# Design review: a minibinder for the HTRA4 PDZ domain

The target is the PDZ domain of the human serine protease HTRA4. The site spans the domain's first strand and neighbouring strands, with a helix on one side and a largely hydrophobic pocket on the other.

Target sequence: LQMLSLTVPLSEELKMHYPDFPDVSSGVYVCKVVEGTAAQSSGLRDHDVIVNINGKPITTTTDVVKALDSDSLSMAVLRGKDNLLLTVIPET

Starting binder, 94 residues: SRVRRRVFRVLDADGREVEAVYMHDLDSGKSWVRLRVEGRPPNYIPAPGATDRHIDEMFDIVRRYAGGGRSQAEIADALFDYSAEHMPEGMVPL

Predicted complex (target, then binder):
Amino acid sequence: LQMLSLTVPLSEELKMHYPDFPDVSSGVYVCKVVEGTAAQSSGLRDHDVIVNINGKPITTTTDVVKALDSDSLSMAVLRGKDNLLLTVIPET
Amino acid sequence: SRVRRRVFRVLDADGREVEAVYMHDLDSGKSWVRLRVEGRPPNYIPAPGATDRHIDEMFDIVRRYAGGGRSQAEIADALFDYSAEHMPEGMVPL
Repeated sequence: LQMLSLTVPLSEELKMHYPDFPDVSSGVYVCKVVEGTAAQSSGLRDHDVIVNINGKPITTTTDVVKALDSDSLSMAVLRGKDNLLLTVIPET
Repeated sequence: SRVRRRVFRVLDADGREVEAVYMHDLDSGKSWVRLRVEGRPPNYIPAPGATDRHIDEMFDIVRRYAGGGRSQAEIADALFDYSAEHMPEGMVPL
């Protein structure tokens, strides 16, 4: 999984190029979901914005890395105008 | 919140403009490349820190793949592979 922490400038640029991009300026933008991974299997997609994992707000890529200490991730993502809840089981 | 940019442009085998913009956010210290073939939405690729070597190598990938007739998706994948190799902390095992 390759990702970027959203900032105000990045979010404004993404909104300009992707008309359905969520109206947020904080969270973690999914740049690429790698084939054959738990992220793909759980339904995570490129251009999703991760905003919460296991009840904790996600604002930086470091927040996502720290969340891997858990055996199971309940991941809240924004996809266009939808707010989705994905269960991701990290691989060992 | 200042973003520094370095721009590379080339024509692909079909005569379309391919643009790669290396961006570095001075506040966060994070870097990425925006890749766009004319008429398509861009890809955003996390990039290693702002060194001339990494910028030059990522732009060389764009030049070689565009000149070889590869699609924007194929160019983006090559850039993602470069970044995965040179910034392991940017790869999350998910």

All structures and outcomes here are computed predictions, and none has been tested by experiment.

At the start, the binder's third and fourth strands and the loop between them lie against target Leu4 and the stretch from Leu10 to Tyr18. Its second helix meets target Gln2, Cys31 and Lys32, and its C-terminal tail reaches the pocket around target Leu1 and Leu68. Substitutions are always in the binder. Each design is made from, and compared with, the best one so far, called the working design.

## The second helix and the tail

The first design pairs S31Q with F80R. Binder Ser31 only grazes target Leu4, while Phe80 rests against target Gln2, Cys31 and Lys32. The prediction is that this variant may well bind less tightly than the start, which remains the working design. Gln31 is as peripheral as the serine was. Arg80 loses target Cys31 and puts a positive charge near target Lys32, so repulsion and poorer packing are plausible causes.

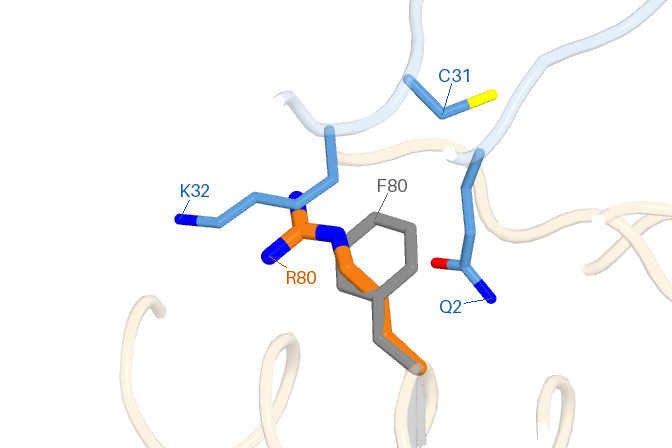
F80R beside target Gln2, Cys31 and Lys32, with the old side chain gray, the new one orange and target residues blue. The close-ups each come from a single predicted structure, whose polar contacts are dashed; the text follows the consensus of the predictions, so the two can differ.

V92I enlarges a tail residue that touches target Met3 and forms a backbone hydrogen bond with target Leu1. The variant is expected to keep about the same affinity and is not carried forward. Ile92 preserves both interactions, suggesting that the extra carbon fits but adds little.

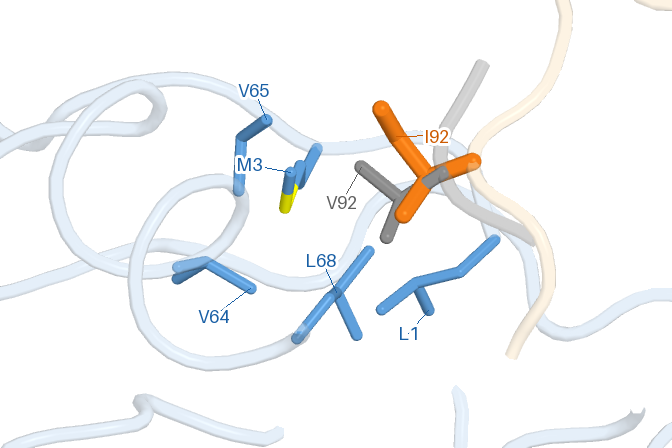
V92I with target Leu1, Met3, Val64, Val65 and Leu68.

The next design combines N43D, Y44L and L94E. Binder Asn43 has no steady partner, Tyr44 lies on target Leu10, Glu13 and Leu14, and Leu94 sits among target Leu1, Leu68, Leu73 and Pro90. The predicted outcome is a greatly destabilized complex, and the set is dropped. The binder can no longer be placed reliably, so its new contacts are unknown. A carboxylate in the hydrophobic pocket is a reasonable suspect, but this design cannot separate the substitutions.

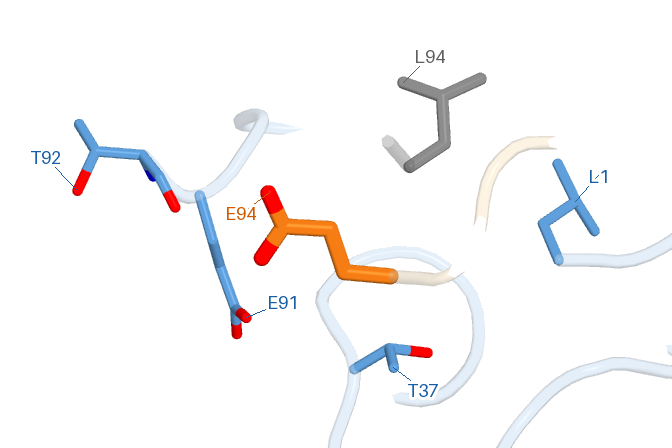
L94E, with the earlier binder superimposed on the new pose, near target Leu1, Thr37, Glu91 and Thr92.

Y44M, G90S and L94F replace the same tyrosine and pocket leucine, along with a tail glycine that skims target Leu1, Gln2 and Met3. The modelled complex is likely no tighter or looser than before, and the working design stands. Met44 touches target Glu13, Leu14 and Tyr29, and Ser90 forms a backbone hydrogen bond with target Met3. Phe94 reaches further around the pocket, to target Ala39, Val64, Met75 and Val88. The pocket appears to accept a larger hydrophobic group, although the wider contact brings no net gain in this combination.

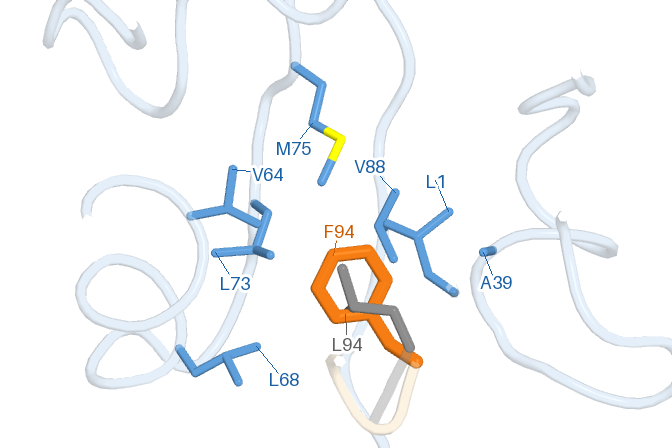
L94F among target Leu1, Ala39, Val64, Leu68, Leu73, Met75 and Val88.

## The binder's sheet and the target's pocket

K30Q changes a third-strand lysine that has no steady contact with the target. With it introduced, predicted affinity rises sharply, and this becomes the working design. Gln30 lies against target Leu4 and Ser5 and hydrogen bonds to the Ser5 backbone. The gain belongs to this substitution alone, probably because a neutral amide suits the exposed backbone of a strand better than a long, charged lysine does.

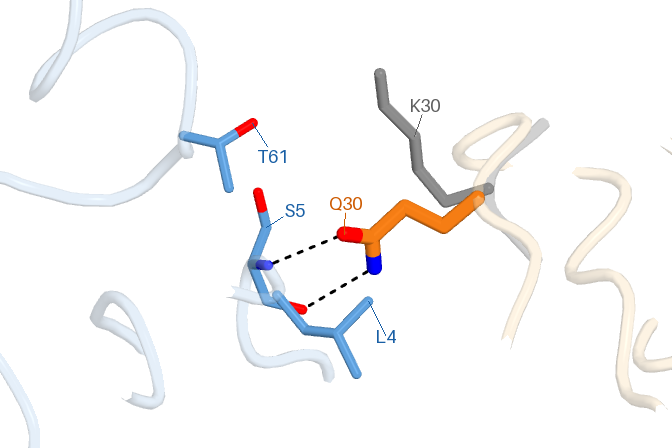
K30Q with target Leu4, Ser5 and Thr61.

D25F, R36V and L94E come next. Binder Asp25 and Arg36 only brush target Thr7 and His17, respectively, while Leu94 occupies the pocket. Computed binding trails that of the working design, so none is kept. Phe25 gains target Pro9, and Val36 has no steady partner. Glu94 hydrogen bonds to target Leu1, Thr37 and Glu91 but leaves Leu68, Leu73 and Pro90. These polar bonds may be a poor exchange for hydrophobic burial, though binder Gln30, Arg34 and Pro46 also lose some packing.

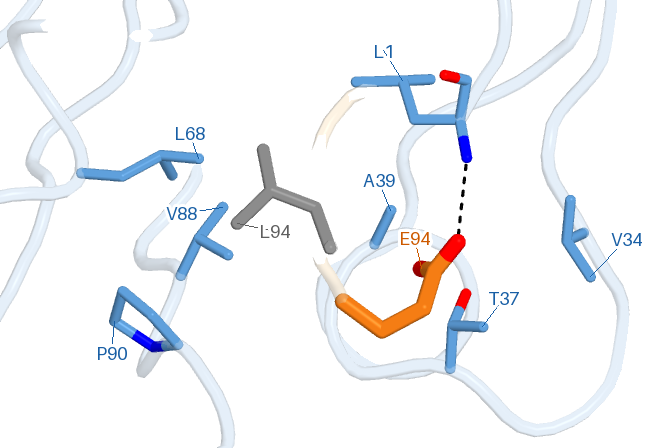
L94E with target Leu1, Thr37, Ala39, Leu68 and Pro90.

Y44F and F80W exchange two aromatics: Tyr44, on target Leu10, Glu13 and Leu14, and Phe80, on target Gln2, Cys31 and Lys32. As modelled, the variant may well bind less tightly than the working design, and it is set aside. Phe44 keeps the tyrosine's partners and adds target Tyr18. Trp80 gains a hydrogen bond to target Gln2 but loses Cys31. The bulkier ring may fit this patch poorly, although an effect from position 44 cannot be excluded.

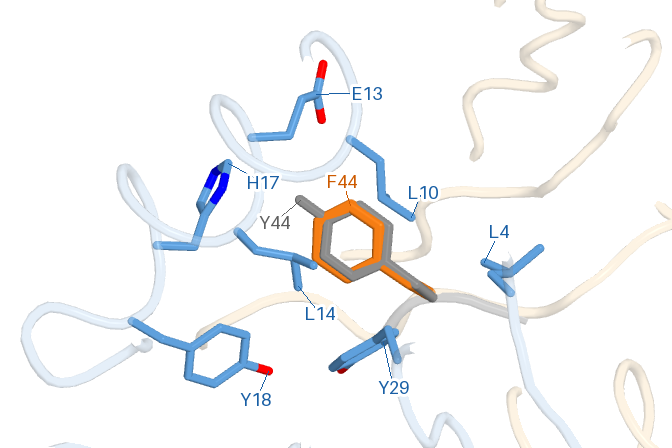
Y44F with target Leu10, Glu13, Leu14 and Tyr18.

P41I and L94K alter a loop proline resting on target Tyr18 and the leucine in the pocket. The variant is predicted to lose affinity and is not adopted. Ile41 still meets target Tyr18, whereas Lys94 gives up the pocket and only skirts target Thr37 and Ala39. Together with the glutamate designs, this suggests that a charge of either sign is unwelcome at binder position 94.

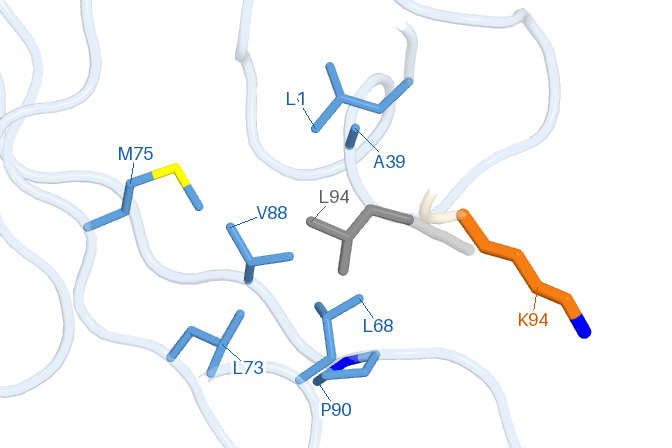
L94K with target Leu1, Ala39, Leu68, Leu73 and Pro90.

N43A shortens a fourth-strand residue that makes only glancing contact with target Tyr18. The computed outcome is essentially unchanged stability, and the working design keeps its asparagine. Ala43 is equally marginal, so this side chain probably contributes little to the interface.

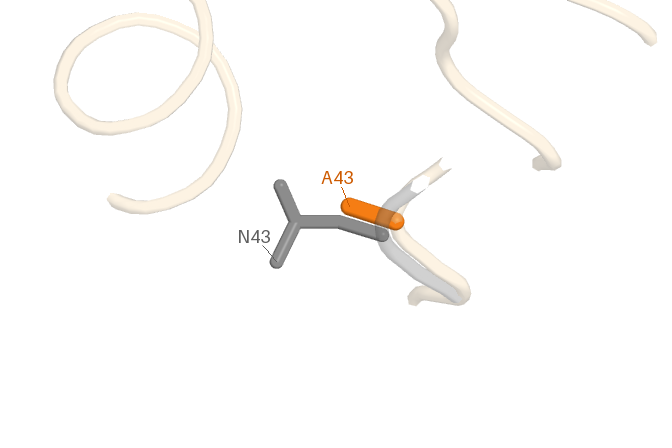
N43A, with no target residue near enough to be drawn.

## Around target Gln2

A84Y and M91V both lie by target Gln2, which Ala84 grazes from the second helix and Met91 presses against from the tail. The predicted complex is likely tighter, and both substitutions join K30Q in the working design. Tyr84 still only grazes target Gln2 and Val91 still rests on it, so their own contacts do not explain the gain. Nearby, binder Gly90 gains a backbone hydrogen bond to target Met3, Val92 adds packing on target Leu1, and Leu94 reaches target Val88, while Pro93 leaves target Leu68. The tail may be seated better, but neither substitution can be credited alone.

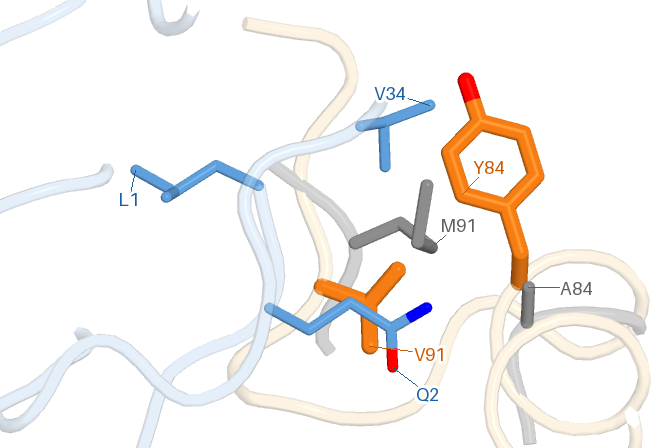
M91V and A84Y with target Leu1, Gln2 and Val34.

G90A adds a methyl group to the glycine now bonded to the backbone of target Met3. With it introduced, predicted affinity holds steady, and the working design is unchanged. Ala90 loses that bond, and binder Val92 and Leu94 shed some packing, while Pro93 regains target Leu68. The tail seems to have alternative arrangements of similar worth.

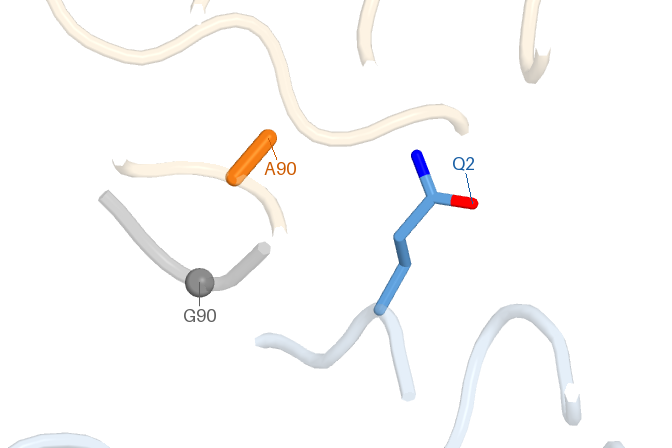
G90A near target Gln2, with the earlier binder superimposed on the new pose.

Another design combines G90A with D77P and F80E. Besides the Gly90 backbone bond, this involves Asp77, which forms a salt bridge with target Lys32, and Phe80, which covers target Gln2, Cys31 and Lys32. Modelled binding falls short of the working design's, and the set is discarded. Ala90 again lacks the backbone bond, and Pro77 has no steady contact. Glu80 takes over the salt bridge but loses target Gln2 and Cys31. A charge pair may not replace aromatic packing, and proline may also disturb the helix.

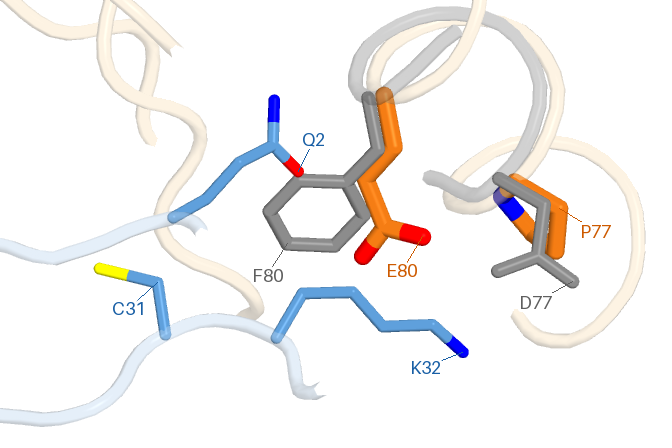
F80E and D77P with target Gln2, Cys31 and Lys32.

G90A is also tried with V7T and Y84A. Binder Val7 has no steady target contact, Tyr84 grazes target Gln2, and Gly90 bonds to target Met3. By prediction, this variant may well bind more tightly, and it becomes the working design, retaining K30Q and M91V while position 84 returns to alanine. None of the new residues makes a firm contact. Binder Pro41 gains target His17 and Pro93 regains target Leu68, but Val92 and Leu94 lose some pocket contacts. The contacts offer no clear explanation. Since G90A alone is neutral, the gain presumably needs at least one of its companions.

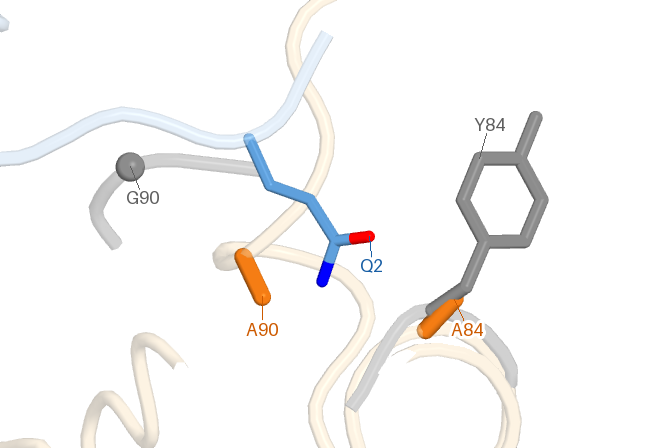
G90A and Y84A near target Gln2, with the earlier binder superimposed on the new pose.

## The target's helix and adjoining strands

P41A replaces the proline that now lies against target His17 and Tyr18. The variant is expected to match the working design in affinity and is not kept. Ala41 holds both contacts, so the proline ring appears dispensable.

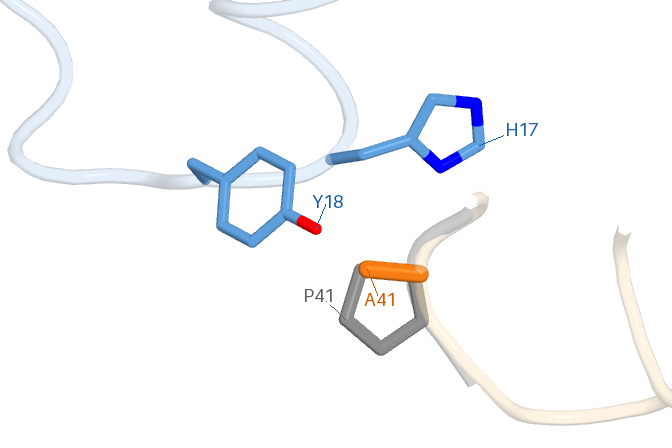
P41A with target His17 and Tyr18.

A84T and V91Y change the alanine that skims target Gln2 and the valine that rests on it. The pair leaves the predicted stability of the complex about where it was, and the working design stays. Thr84 hydrogen bonds to target Gln2, while Tyr91 moves to target Val34. These changes may offset each other, or both positions may simply be permissive.

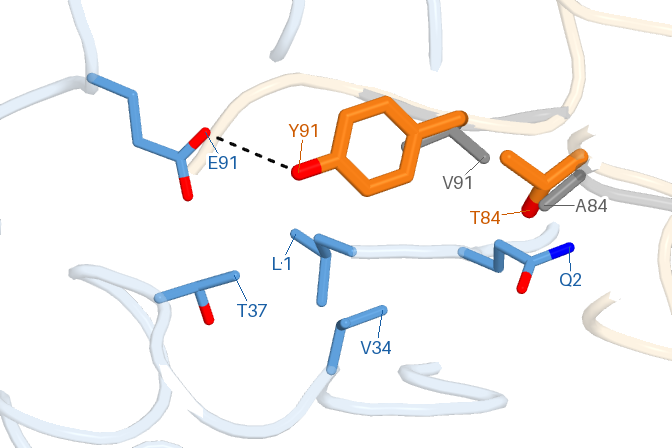
V91Y and A84T with target Leu1, Gln2, Val34 and Thr37.

Y44Q, D77N and V92S act on separate patches. Binder Tyr44 now touches target Leu10, Glu13, Leu14 and Tyr29 and hydrogen bonds to Glu13. Asp77 pairs with target Lys32, and Val92 lies on target Met3. The computed complex is likely looser, so the set is dropped. Gln44 loses target Glu13, Asn77 trades the salt bridge for a hydrogen bond, and Ser92 bonds to target Leu1 but leaves Met3. Binder Leu94 also loses target Thr37 and Pro90. Reduced hydrophobic contact and the missing charge pair could both contribute.

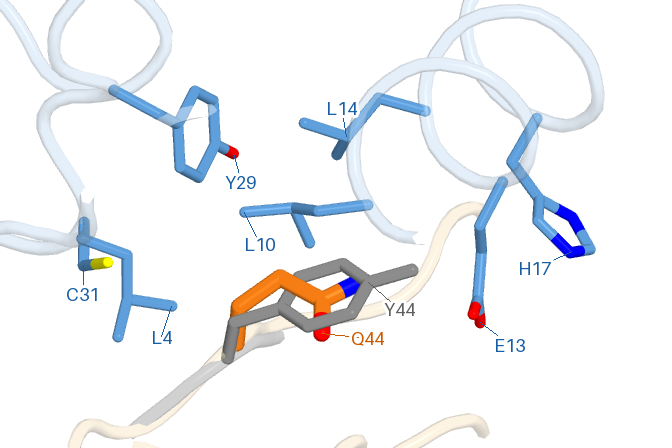
Y44Q with target Leu10, Glu13, Leu14 and Tyr29.

Y44L alone replaces that same tyrosine, with its helix packing and hydrogen bond to target Glu13. With leucine in place, modelled affinity holds level, and the working design keeps Tyr44. Leu44 touches target Leu4, Leu14 and Tyr29, while binder Trp32 picks up target Leu10. Neither the ring nor its hydrogen bond seems essential. This also points to N43D, L94E or the combination as the source of the large predicted loss in the earlier design containing Y44L.

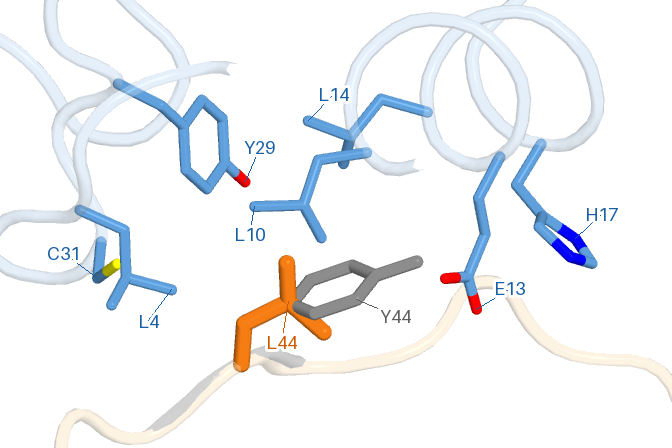
Y44L with target Leu4, Leu10, Glu13, Leu14 and Tyr29.

P42A, F80I and A90M are made together. Binder Pro42 touches target His17 and bonds through its backbone to target Tyr18, Phe80 covers target Gln2, Cys31 and Lys32, and Ala90 skims the target's first residues. Predicted binding trails far behind that of the working design, and the set is not kept. Ala42 retains its contacts and Met90 gains target Gln2, but Ile80 loses target Cys31. Binder Arg34 and Tyr44 also lose packing on target Glu13, as does Val91 on target Gln2. A branched isoleucine may be a poor substitute for the flat ring, though the size of the loss cannot be assigned to one substitution.

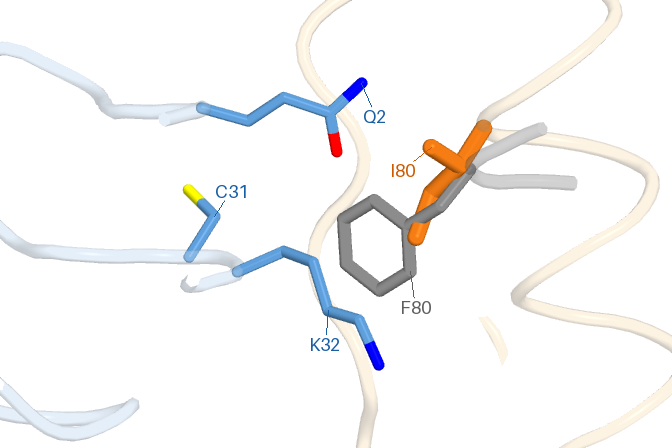
F80I with target Gln2, Cys31 and Lys32.

## The whole interface

The best design overall carries V7T, K30Q, G90A and M91V. It has a confidently modelled interface and is predicted to bind far more tightly than the start.

Final sequence: SRVRRRTFRVLDADGREVEAVYMHDLDSGQSWVRLRVEGRPPNYIPAPGATDRHIDEMFDIVRRYAGGGRSQAEIADALFDYSAEHMPEAVVPL

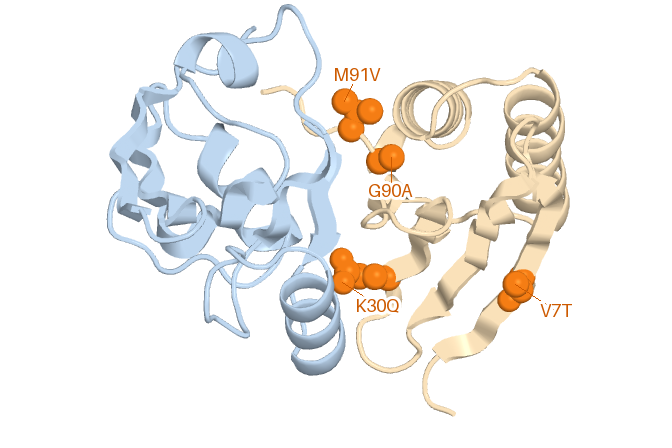
The final complex, with the target pale blue, the binder pale orange and the side chains that differ from the start shown as orange spheres.

The predictions favor glutamine at binder position 30, where it hydrogen bonds to the backbone of target Ser5. This is the only substitution that improves a design on its own. They also favor phenylalanine at position 80: arginine, tryptophan, glutamate and isoleucine all lose target Cys31 and all appear in designs with weaker predicted binding, though always with other substitutions. For the pocket, they favor leucine at binder position 94, with phenylalanine apparently tolerated.

Against the target's helix, a sizeable hydrophobic side chain at binder position 44 seems sufficient, whether tyrosine, leucine or probably methionine. Valine or isoleucine suits position 92, and the evidence leans toward keeping Asp77 opposite target Lys32. Binder Trp32, Arg34, Pro46 and Pro93 also form part of the interface but are never varied. Positions 41, 43, 84, 90 and 91 each accept some change.

The predictions argue against a charge at binder position 94, replacement of Phe80 and, less certainly, proline at 77 or polar side chains such as glutamine at 44 and serine at 92. Added hydrogen bonds or salt bridges do not rescue the designs that give up packing on target Cys31 or withdraw from the pocket.